Side-chain changes in an antibody Fv against terminase small subunit

The target is terminase small subunit, with the sequence: MPMLDGLEDAGRIVGRQEQATQKLIKGFMEGREPNAIAAFICESMISLAQNIDAQNAKGREISRNMTSLLGYVQQLQSIYEDSPDDGDDELAELVKDSKA

The starting binder is an antibody Fv, with these heavy and light chains: VH: QVQLQESGPGLVKPSETLSLTCTVSGFSVEFFDWHWVRQAPGKGLEWLGVIDYKRETNYNTPFTSRLTISVDTSKNQFSLKLSSVTAADTAVYYCAREMKFFFGHWGQGTLVTVSS VL: EIVLTQSPDFQSVTPKEKVTITCRASQSVGKRLHWYQQKPDQSPKLLIKHASTLQSGIPSRFSGSGSGTDFTLTINSLEAEDAATYYCQQNNGLPVTFGQGTKLEIK

The predicted pose of the binder on its target:
């Protein structure tokens, strides 16, 4: 049917896990200085979050990818455990909500 | 360490489009909010706009009809296009990374002159 | 739009003196007020974030105070290298705005 070609994906929808992961990376890294290991971990977290969203949409099991994602979160925290965040995360979200 | 570098033509004719690119190194451009700020010769800092990590944009009121900010994740860049320029758009243009509401990283700046 | 008004616009100062620069916001910005130093032909450099937190690597002679609408940047014992233009900046609401700048010169 010709209309199905016109109804193909016109743009990518950012899934629920990816949105949550983007927000976590922004909030955690926004007050910190990135390095190459942190950059790799954050890219891996996004790839895993996208895969989780795709598997969820297909009704497939996601527990291994969730475990890997949480493992990367822990590694990211470990890299920065002696470089604490110096920001006001609650105030940051308040201002962004008022405009973003 | 995050570093930013502006690039683009230093001379633009009136009525044409000013186009600049900020190249980001040290981290992916996809995760932060990126700003453009300019400074006319001998004048203060003027905020132009932002593209956030969700790719949503907000432009300063005088520029809403002329300004486009975009991201190219594959090149790790974000860009500015300012249409219909006049001599009043002559300025040093800076790109900046937002860190918890302040600008912690700035490019070195690039002078753009609008002249016939 | 939140207007930031700095005072003074210009000041010529003897080395080792204390310098105070003020920034007044037209409406409350909480502590979302930041201070930058700009030397000729250079990018702005962050000095103070969130009204009073000294940025890493900035000399301790710089300090900031205030909240809401009234903010102060203080340089205790000015040095020759502090000759620059200073800007306050708020990001409590869009659009982001800067003060008009305060130029410091050394006598």
């Amino acid at each position: 049917m010709p209309m199905l070609d016109g109804l193909e994906d016109a743009g990518r929808i950012v899934g629920r896990q990816e949105q949550a992961t983007q927000k976590l990376i922004k909030g955690f890294m926004e007050g910190r200085e990135p390095n190459a290991i942190a950059a790799f971990i954050c890219e891996s977290m996004i790839s895993l979050a996208q895969n989780i969203d795709a598997q969820n949409a297909k009704g497939r099991e996601i527990s291994r990818n969730m475990t890997s994602l949480l493992g990367y979160v822990q590694q990211l925290q470990s890299i920065y455990e002696d470089s604490p965040d110096d920001g006001d995360d609650e105030l940051a979200e308040l201002v962004k909500d008022s405009k973003a | 360490q995050v570093q930013l570098q502006e690039s683009g033509p230093g001379l633009v004719k009136p009525s044409e489009t000013l186009s600049l690119t900020c190249t980001v190194s040290g981290f992916s451009v996809e995760f932060f909010d990126w700003h453009w700020v300019r400074q006319a010769p001998g004048k203060g800092l003027e905020w132009l706009g932002v593209i956030d990590y969700k790719r949503e944009t907000n432009y300063n009121t005088p520029f809403t009809s002329r300004l486009t900010i975009s991201v190219d994740t594959s090149k790790n860049q974000f860009s500015l296009k300012l249409s219909s320029v006049t001599a009043a758009d002559t300025a040093v243009y800076y790109c900046a990374r937002e860190m918890k509401f302040f600008f912690g990283h700035w490019g070195q700046g690039t002078l753009v002159t609008v002249s016939s | 739009e939140i207007v930031l008004t700095q005072s003074p616009d210009f000041q010529s100062v003897t080395p080792k003196e204390k310098v105070t620069i003020t920034c007044r916001a037209s409406q409350s910005v909480g502590k979302r007020l930041h201070w930058y130093q700009q030397k000729p032909d250079q990018s702005p450099k962050l000095l103070i974030k969130h009204a009073s937190t000294l940025q890493s690597g900035i000399p301790s002679r710089f300090s900031g105070s205030g909240s809401g609408t009234d903010f102060t940047l203080t340089i205790n014992s000015l040095e020759a290298e502090d000759a620059a233009t200073y800007y306050c900046q708020q990001n409590n609401g869009l659009p982001v705005t800067f003060g008009q700048g305060t130029k410091l010169e050394i006598k």

Numbering is sequential along each chain shown. Structures and binding effects alike are predicted by a model here, and none is an experimental result.

The site centres on helical stretches of the target and the loop between them. Target Ile25, Met29, Pro34, Ala39, Cys42 and Ile46 form a nonpolar patch that meets heavy CDR1. Around it lie the target's charged Lys26, Glu30, Glu33 and Glu43, while an acidic loop carrying target Asp85 and Asp86 faces heavy CDR3 and the light chain. Each mutant is made from, and compared with, the running best, initially the starting design.

The first mutant combines heavy Phe32Trp with light Asn92Ile and Leu94Asp. Heavy Phe32, in CDR1, rests against target Met29 and Glu30. In light CDR3, Leu94 touches target Lys99 and Asn92 has no regular partner. Predicted binding is greatly reduced, and the Fv cannot be placed reliably on the target. Tryptophan may be too bulky, but the effects of the three changes cannot be separated.

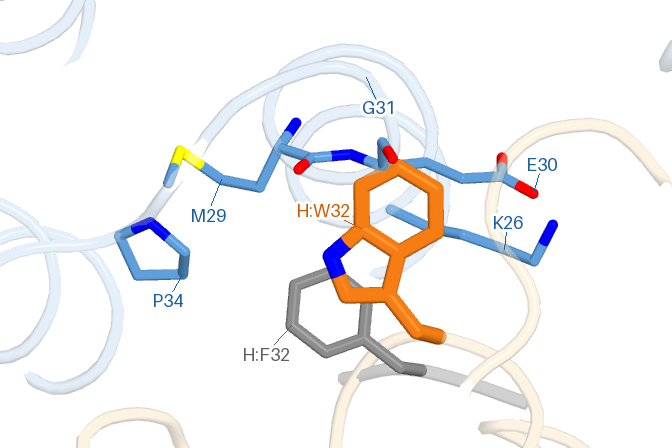
Heavy Phe32Trp is overlaid on the earlier pose near target Met29 and Glu30, with the old side chain gray, the new one orange and target residues blue. Throughout, dashed lines are the polar contacts of just the one model drawn; the text follows the consensus of the predictions, so the two can differ.

Heavy Phe27Tyr adds a hydroxyl to a CDR1 ring that sits among target Met29, Pro34, Ala39 and Cys42. The mutant ranks far lower, with no dependable binding geometry. These nonpolar surroundings probably offer a hydroxyl neither room nor compensation for the water it must shed.

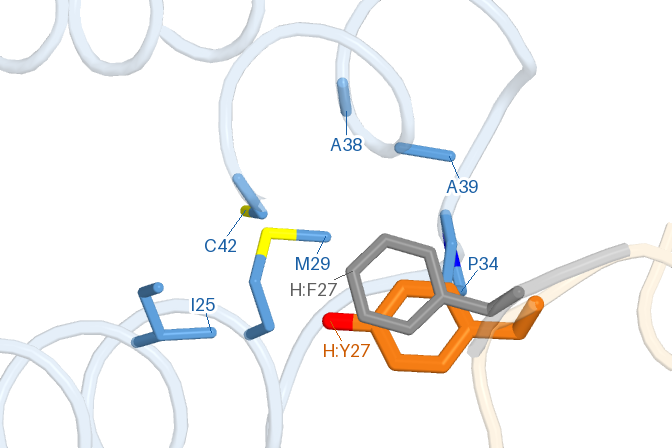
Heavy Phe27Tyr is overlaid on the earlier pose among target Met29, Pro34, Ala39 and Cys42.

Heavy Phe32Tyr makes the same addition to the ring beside target Met29 and Glu30. It is far inferior by the score, and the modelled complex becomes uncertain. Taken with the tryptophan mutant, this suggests that heavy position 32 has little room for anything larger than phenylalanine.

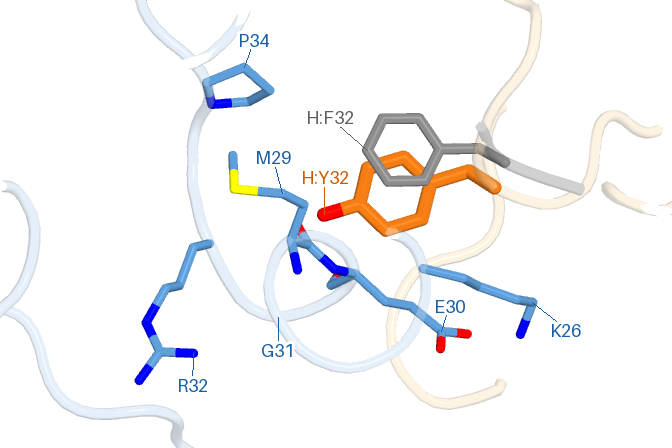
Heavy Phe32Tyr is overlaid on the earlier pose beside target Lys26, Met29 and Glu30.

Heavy Phe101His alters a CDR3 residue that has no consistent contact with the target. Predicted binding is improved, and the mutant becomes the running best. The histidine only grazes target Asp88. A more polar ring may suit the neighbouring acidic residues, although so faint a contact explains little.

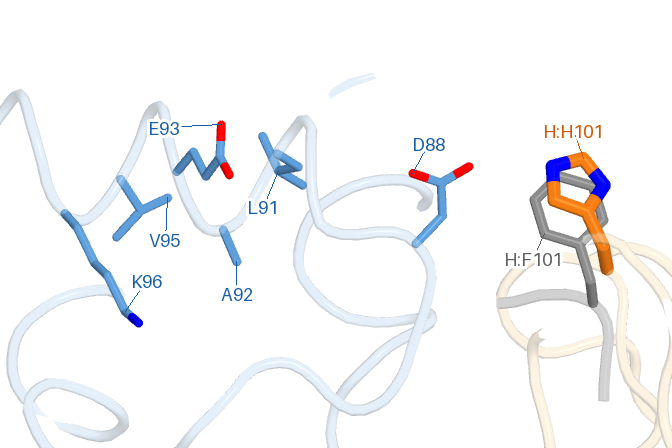
Heavy Phe101His is shown with target Asp88, Leu91 and Ala92.

Heavy Asp33Leu replaces a CDR1 carboxylate that forms a salt bridge with target Lys26 but also lies near the like charge of target Glu30. This mutant ranks far below the running best and has no well-defined placement. Leucine is roughly the shape of aspartate but uncharged, so the salt bridge appears to be worth more than any relief from repulsion.

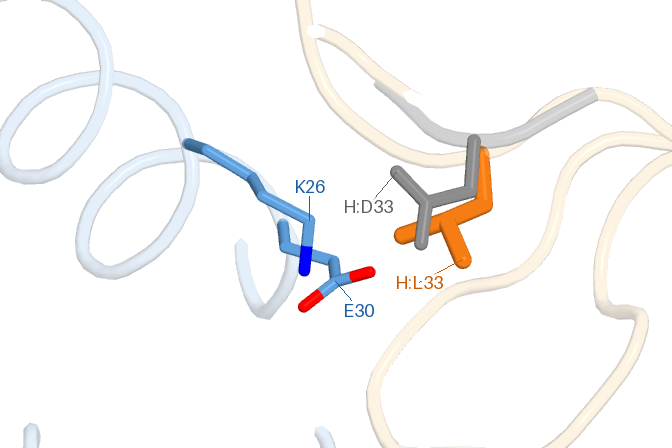
Heavy Asp33Leu is overlaid on the earlier pose with target Lys26 and Glu30.

Heavy Met99Tyr and Lys100Gln are next combined with light Lys49His. In heavy CDR3, Met99 brushes target Glu30, Gly31 and Arg32, while Lys100 lies against target Glu30 and Gly31 and hydrogen bonds to the backbone of target Gly27. Light Lys49, in the framework, forms a salt bridge with target Asp86. The combination is expected to hurt badly, and it yields no reliable complex. Removing two lysines from beside an acidic surface is a plausible cause, though the tyrosine may contribute.

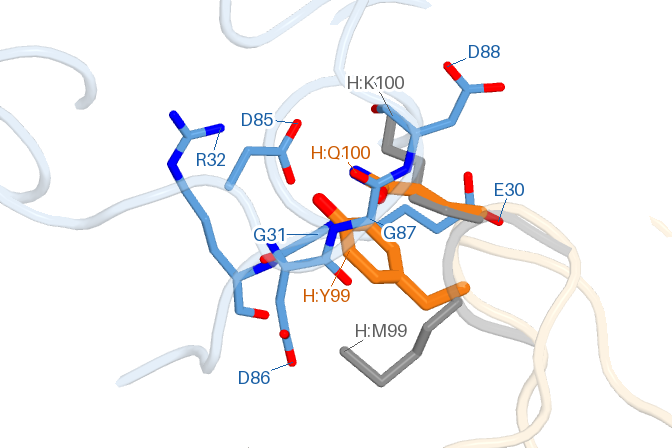
Heavy Lys100Gln and Met99Tyr are overlaid on the earlier pose near target Glu30, Gly31, Asp85 and Asp86.

Another mutant pairs heavy Phe31Met with heavy Arg97Asn. The CDR1 phenylalanine covers target Ile25, Cys42 and Ile46, and the CDR3 arginine hydrogen bonds to the backbone of target Met29. Predicted binding is sharply reduced, leaving the new contacts uncertain. The loss of the flat ring, of the long hydrogen bond donor, or of both could be responsible.

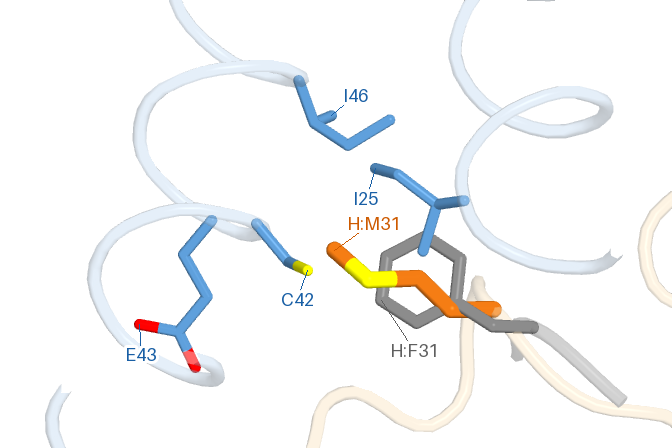
Heavy Phe31Met is shown with target Ile25, Cys42, Glu43 and Ile46.

Heavy Tyr53Gln changes a CDR2 ring that lies along target Gln22, Lys23 and Lys26. By the score the mutant is much inferior, and its position on the target is unresolved. Those polar target residues have hydrocarbon stems, which a broad ring probably covers better than a flexible amide can.

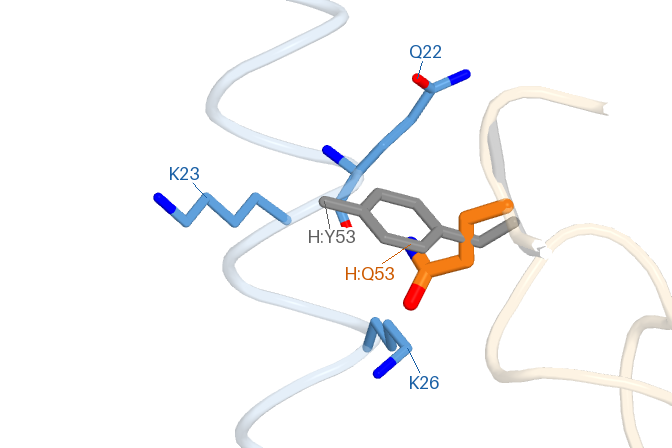
Heavy Tyr53Gln is overlaid on the earlier pose beside target Gln22, Lys23 and Lys26.

Heavy Lys100His changes only the lysine that reaches the backbone of target Gly27 and leans on target Glu30 and Gly31. It ranks far lower, without a trustworthy bound structure. Histidine, like the glutamine tried earlier, is shorter and largely neutral, which suggests that this position needs reach, positive charge or both.

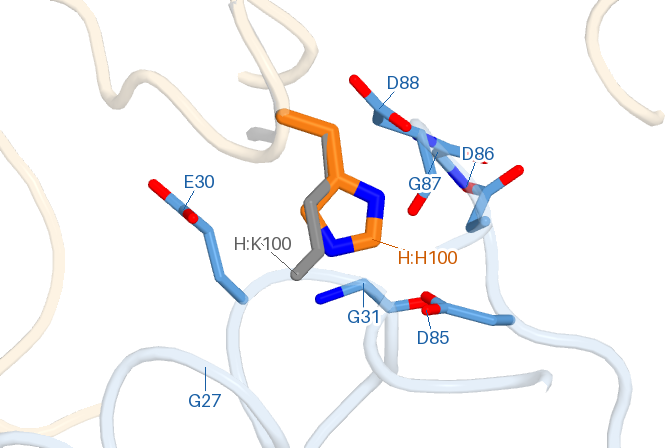
Heavy Lys100His is overlaid on the earlier pose near target Gly27, Glu30, Gly31 and Asp85.

Light His50Gln replaces a CDR2 residue resting against target Asp88. Predicted binding is essentially unchanged, and the running best keeps its histidine. Glutamine makes no lasting contact with the target, so the original contact seems to contribute little.

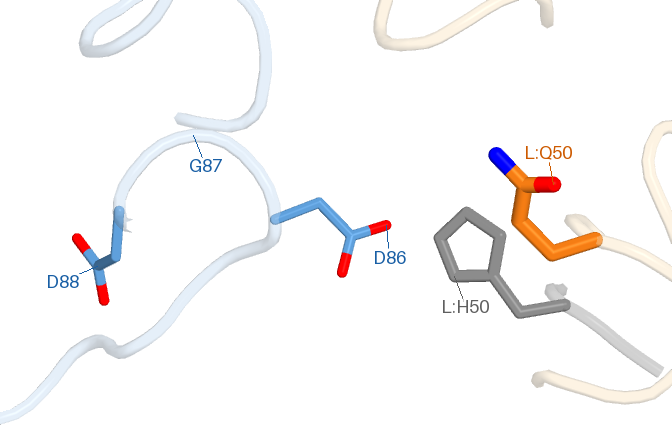
Light His50Gln is shown with target Asp86, Gly87 and Asp88.

Heavy Glu30Arg reverses the charge of a CDR1 residue lying close to target Glu43. The mutant is superior by the score and is carried forward. Arginine forms a salt bridge with target Glu43, and turning repulsion into attraction is the likely benefit. Elsewhere, heavy Thr73 gains a backbone hydrogen bond with target Asp9, while heavy Asp72 comes near that residue's like charge.

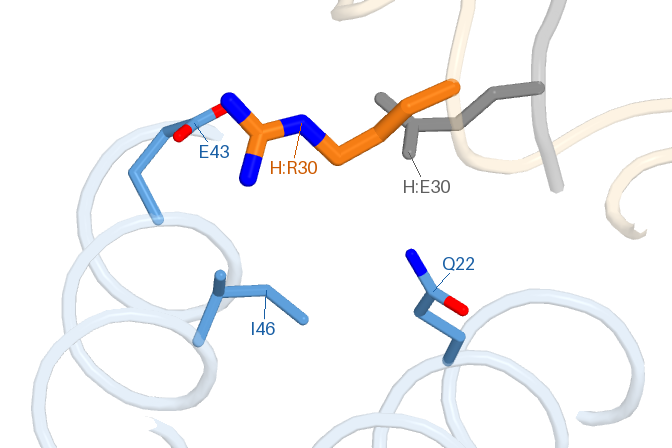
Heavy Glu30Arg is shown with target Gln22, Glu43 and Ile46.

Heavy Phe102Tyr adds a hydroxyl to a CDR3 ring with no persistent target contact. It ranks about level with the running best and is not kept. Tyrosine likewise finds no partner on the target. The bond between heavy Thr73 and target Asp9 disappears at no evident cost, suggesting that it mattered little to the preceding gain.

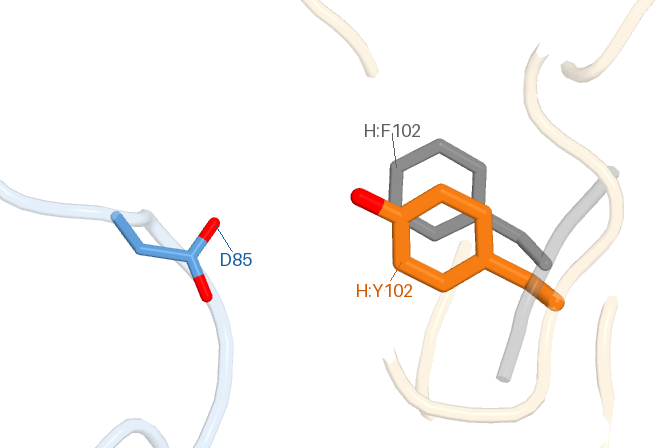
Heavy Phe102Tyr is shown with target Asp85.

Three heavy chain changes come together in Phe31Ser, Glu98Arg and Lys100Phe. Heavy Phe31 contacts target Ile25, Cys42, Glu43 and Ile46, and heavy Glu98 sits near the like charge of target Glu30. Heavy Lys100 touches target Glu30 and Gly31 and now pairs with target Asp85. Predicted binding is severely reduced, and no convincing complex emerges. Any benefit from the charge reversal is probably outweighed by losing the ring at heavy position 31 and the lysine, although no change is isolated here.

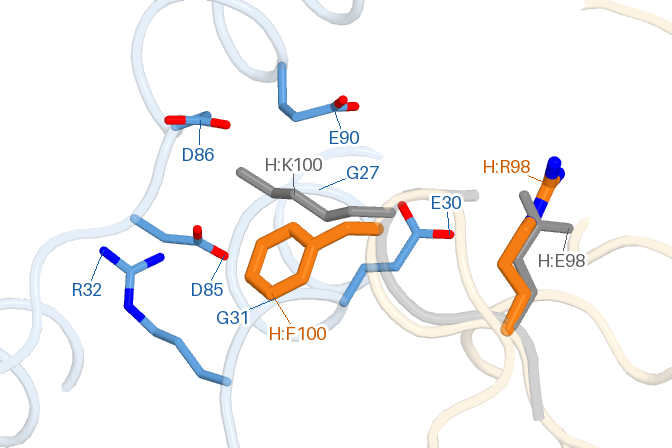
Heavy Lys100Phe and Glu98Arg are overlaid on the earlier pose near target Glu30, Gly31 and Asp85.

Heavy Phe32Glu puts an acidic side chain in place of the ring against target Met29 and Glu30. The mutant ranks higher and becomes the running best. Glutamate only skims target Lys26, Met29 and Glu30, but other contacts adjust. Heavy Val2 gains a backbone hydrogen bond with target Glu33, heavy Asp33 settles against target Lys26, and heavy Met99 meets target Arg32. Heavy Glu98 is no longer close to target Glu30, and heavy Phe27 loses a contact with target Ile25. Since the mutants with larger rings fare poorly, relief of crowding is a likelier explanation than any bond made by the glutamate.

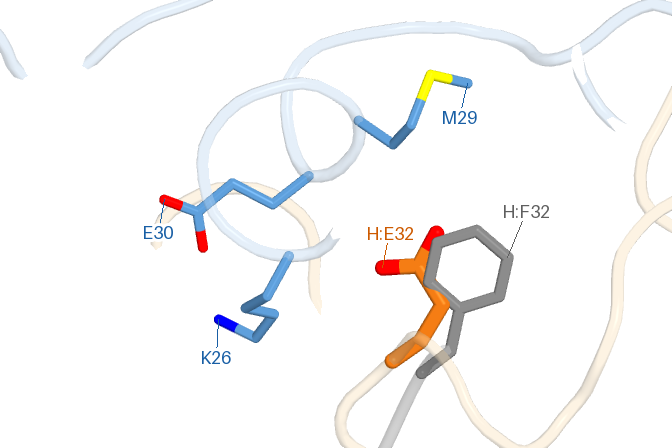
Heavy Phe32Glu is shown with target Lys26, Met29 and Glu30.

Heavy Arg97Ser is paired with light Thr53Gln. The arginine hydrogen bonds to the backbone of target Met29 and Arg32, whereas the threonine, in light CDR2, has no stable contact. The pair is expected to hurt and is set aside. Serine does not engage the target, glutamine just brushes target Gly87, and the Fv shifts. Heavy Arg30 gains contact with target Ile46, but packing is lost between heavy Phe31 and target Glu43 and between heavy Asp33 and target Lys26. The missing backbone bonds may explain the decline, though the light chain change cannot be excluded.

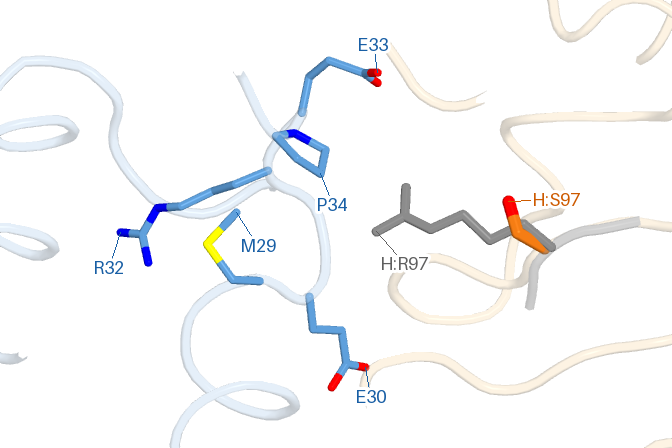
Heavy Arg97Ser is shown with target Met29, Arg32 and Glu33.

Heavy Glu32Leu is paired with heavy Arg97Lys. The glutamate lightly touches target Lys26, Met29 and Glu30, and the arginine holds the backbone of target Met29 and Arg32. Predicted binding is improved, so both changes are kept. Leucine nestles against target Lys26 and Glu30, while lysine gives up the backbone bonds and only grazes target Arg32 and Pro34. The contacts recently gained by heavy Val2, Asp33 and Met99 are lost. Leucine may restore packing without the bulk of a ring, but neither change is tested alone.

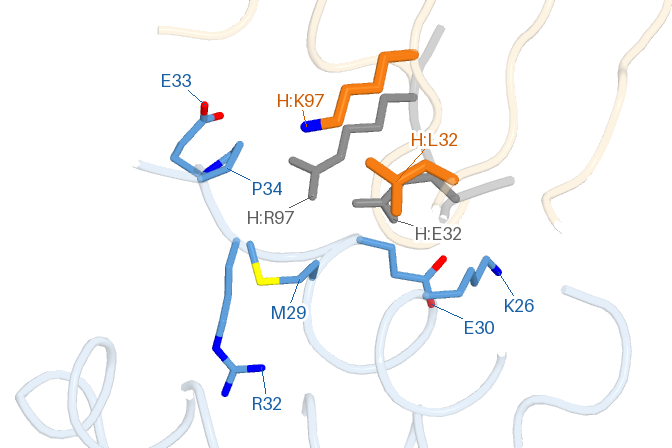
Heavy Arg97Lys and Glu32Leu are shown with target Lys26, Glu30, Arg32 and Pro34.

Heavy Arg30Lys, Glu56Lys and Lys97Arg are then made together. Heavy Arg30 forms the salt bridge with target Glu43, heavy Glu56 in CDR2 has no regular partner, and heavy Lys97 lies loosely by target Arg32 and Pro34. The mutant is superior by the score and becomes the running best. The Fv shifts, with heavy Lys30 keeping the salt bridge and heavy Lys56 making no consistent contact. The restored heavy Arg97 hydrogen bonds to the backbone of target Met29, Glu30 and Arg32 and forms a salt bridge with target Glu33. Its branched guanidinium group can engage several acceptors at once and plausibly helps, although the gain belongs to the three changes jointly.

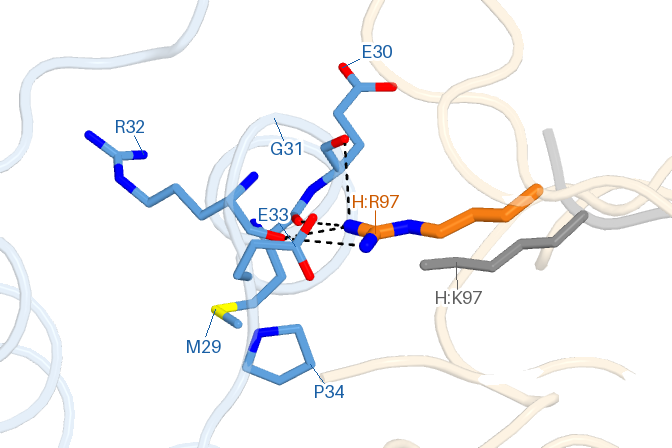
Heavy Lys97Arg is shown with target Met29, Glu30, Arg32 and Glu33.

This mutant is the best overall. It ranks far higher than the starting design, and its interface is predicted with confidence. It carries heavy Glu30Lys, Phe32Leu, Glu56Lys and Phe101His, with the light chain unchanged.

Its sequences are: VH: QVQLQESGPGLVKPSETLSLTCTVSGFSVKFLDWHWVRQAPGKGLEWLGVIDYKRKTNYNTPFTSRLTISVDTSKNQFSLKLSSVTAADTAVYYCAREMKHFFGHWGQGTLVTVSS VL: EIVLTQSPDFQSVTPKEKVTITCRASQSVGKRLHWYQQKPDQSPKLLIKHASTLQSGIPSRFSGSGSGTDFTLTINSLEAEDAATYYCQQNNGLPVTFGQGTKLEIK

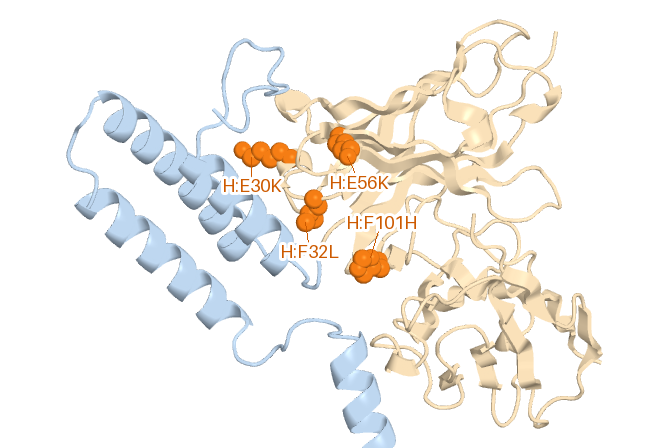
The whole final complex is shown with the target pale blue, the binder pale orange and the side chains that differ from the start as orange spheres.

Against this target, the predictions favor an interface carried mainly by the heavy chain. Heavy Phe27 and Phe31 cover the nonpolar patch, and heavy Tyr53 lies along the helix bearing target Gln22, Lys23 and Lys26. Heavy position 32 does better with a side chain smaller than phenylalanine, with leucine in the best design, and heavy position 101 does better with histidine than phenylalanine.

Around this core, the predictions favor complementary charges: lysine or arginine at heavy position 30 for target Glu43, heavy Asp33 for target Lys26, and heavy Lys100 beside target Glu30. The best design also uses heavy Arg97 to grip the target's backbone and Glu33, and light Lys49 to pair with target Asp86, though neither is varied alone. The changes to avoid are a hydroxyl on heavy Phe27, a larger ring at heavy position 32, an acid facing target Glu43, and removal of the ring at heavy position 53 or the charges at heavy positions 33, 97 and 100.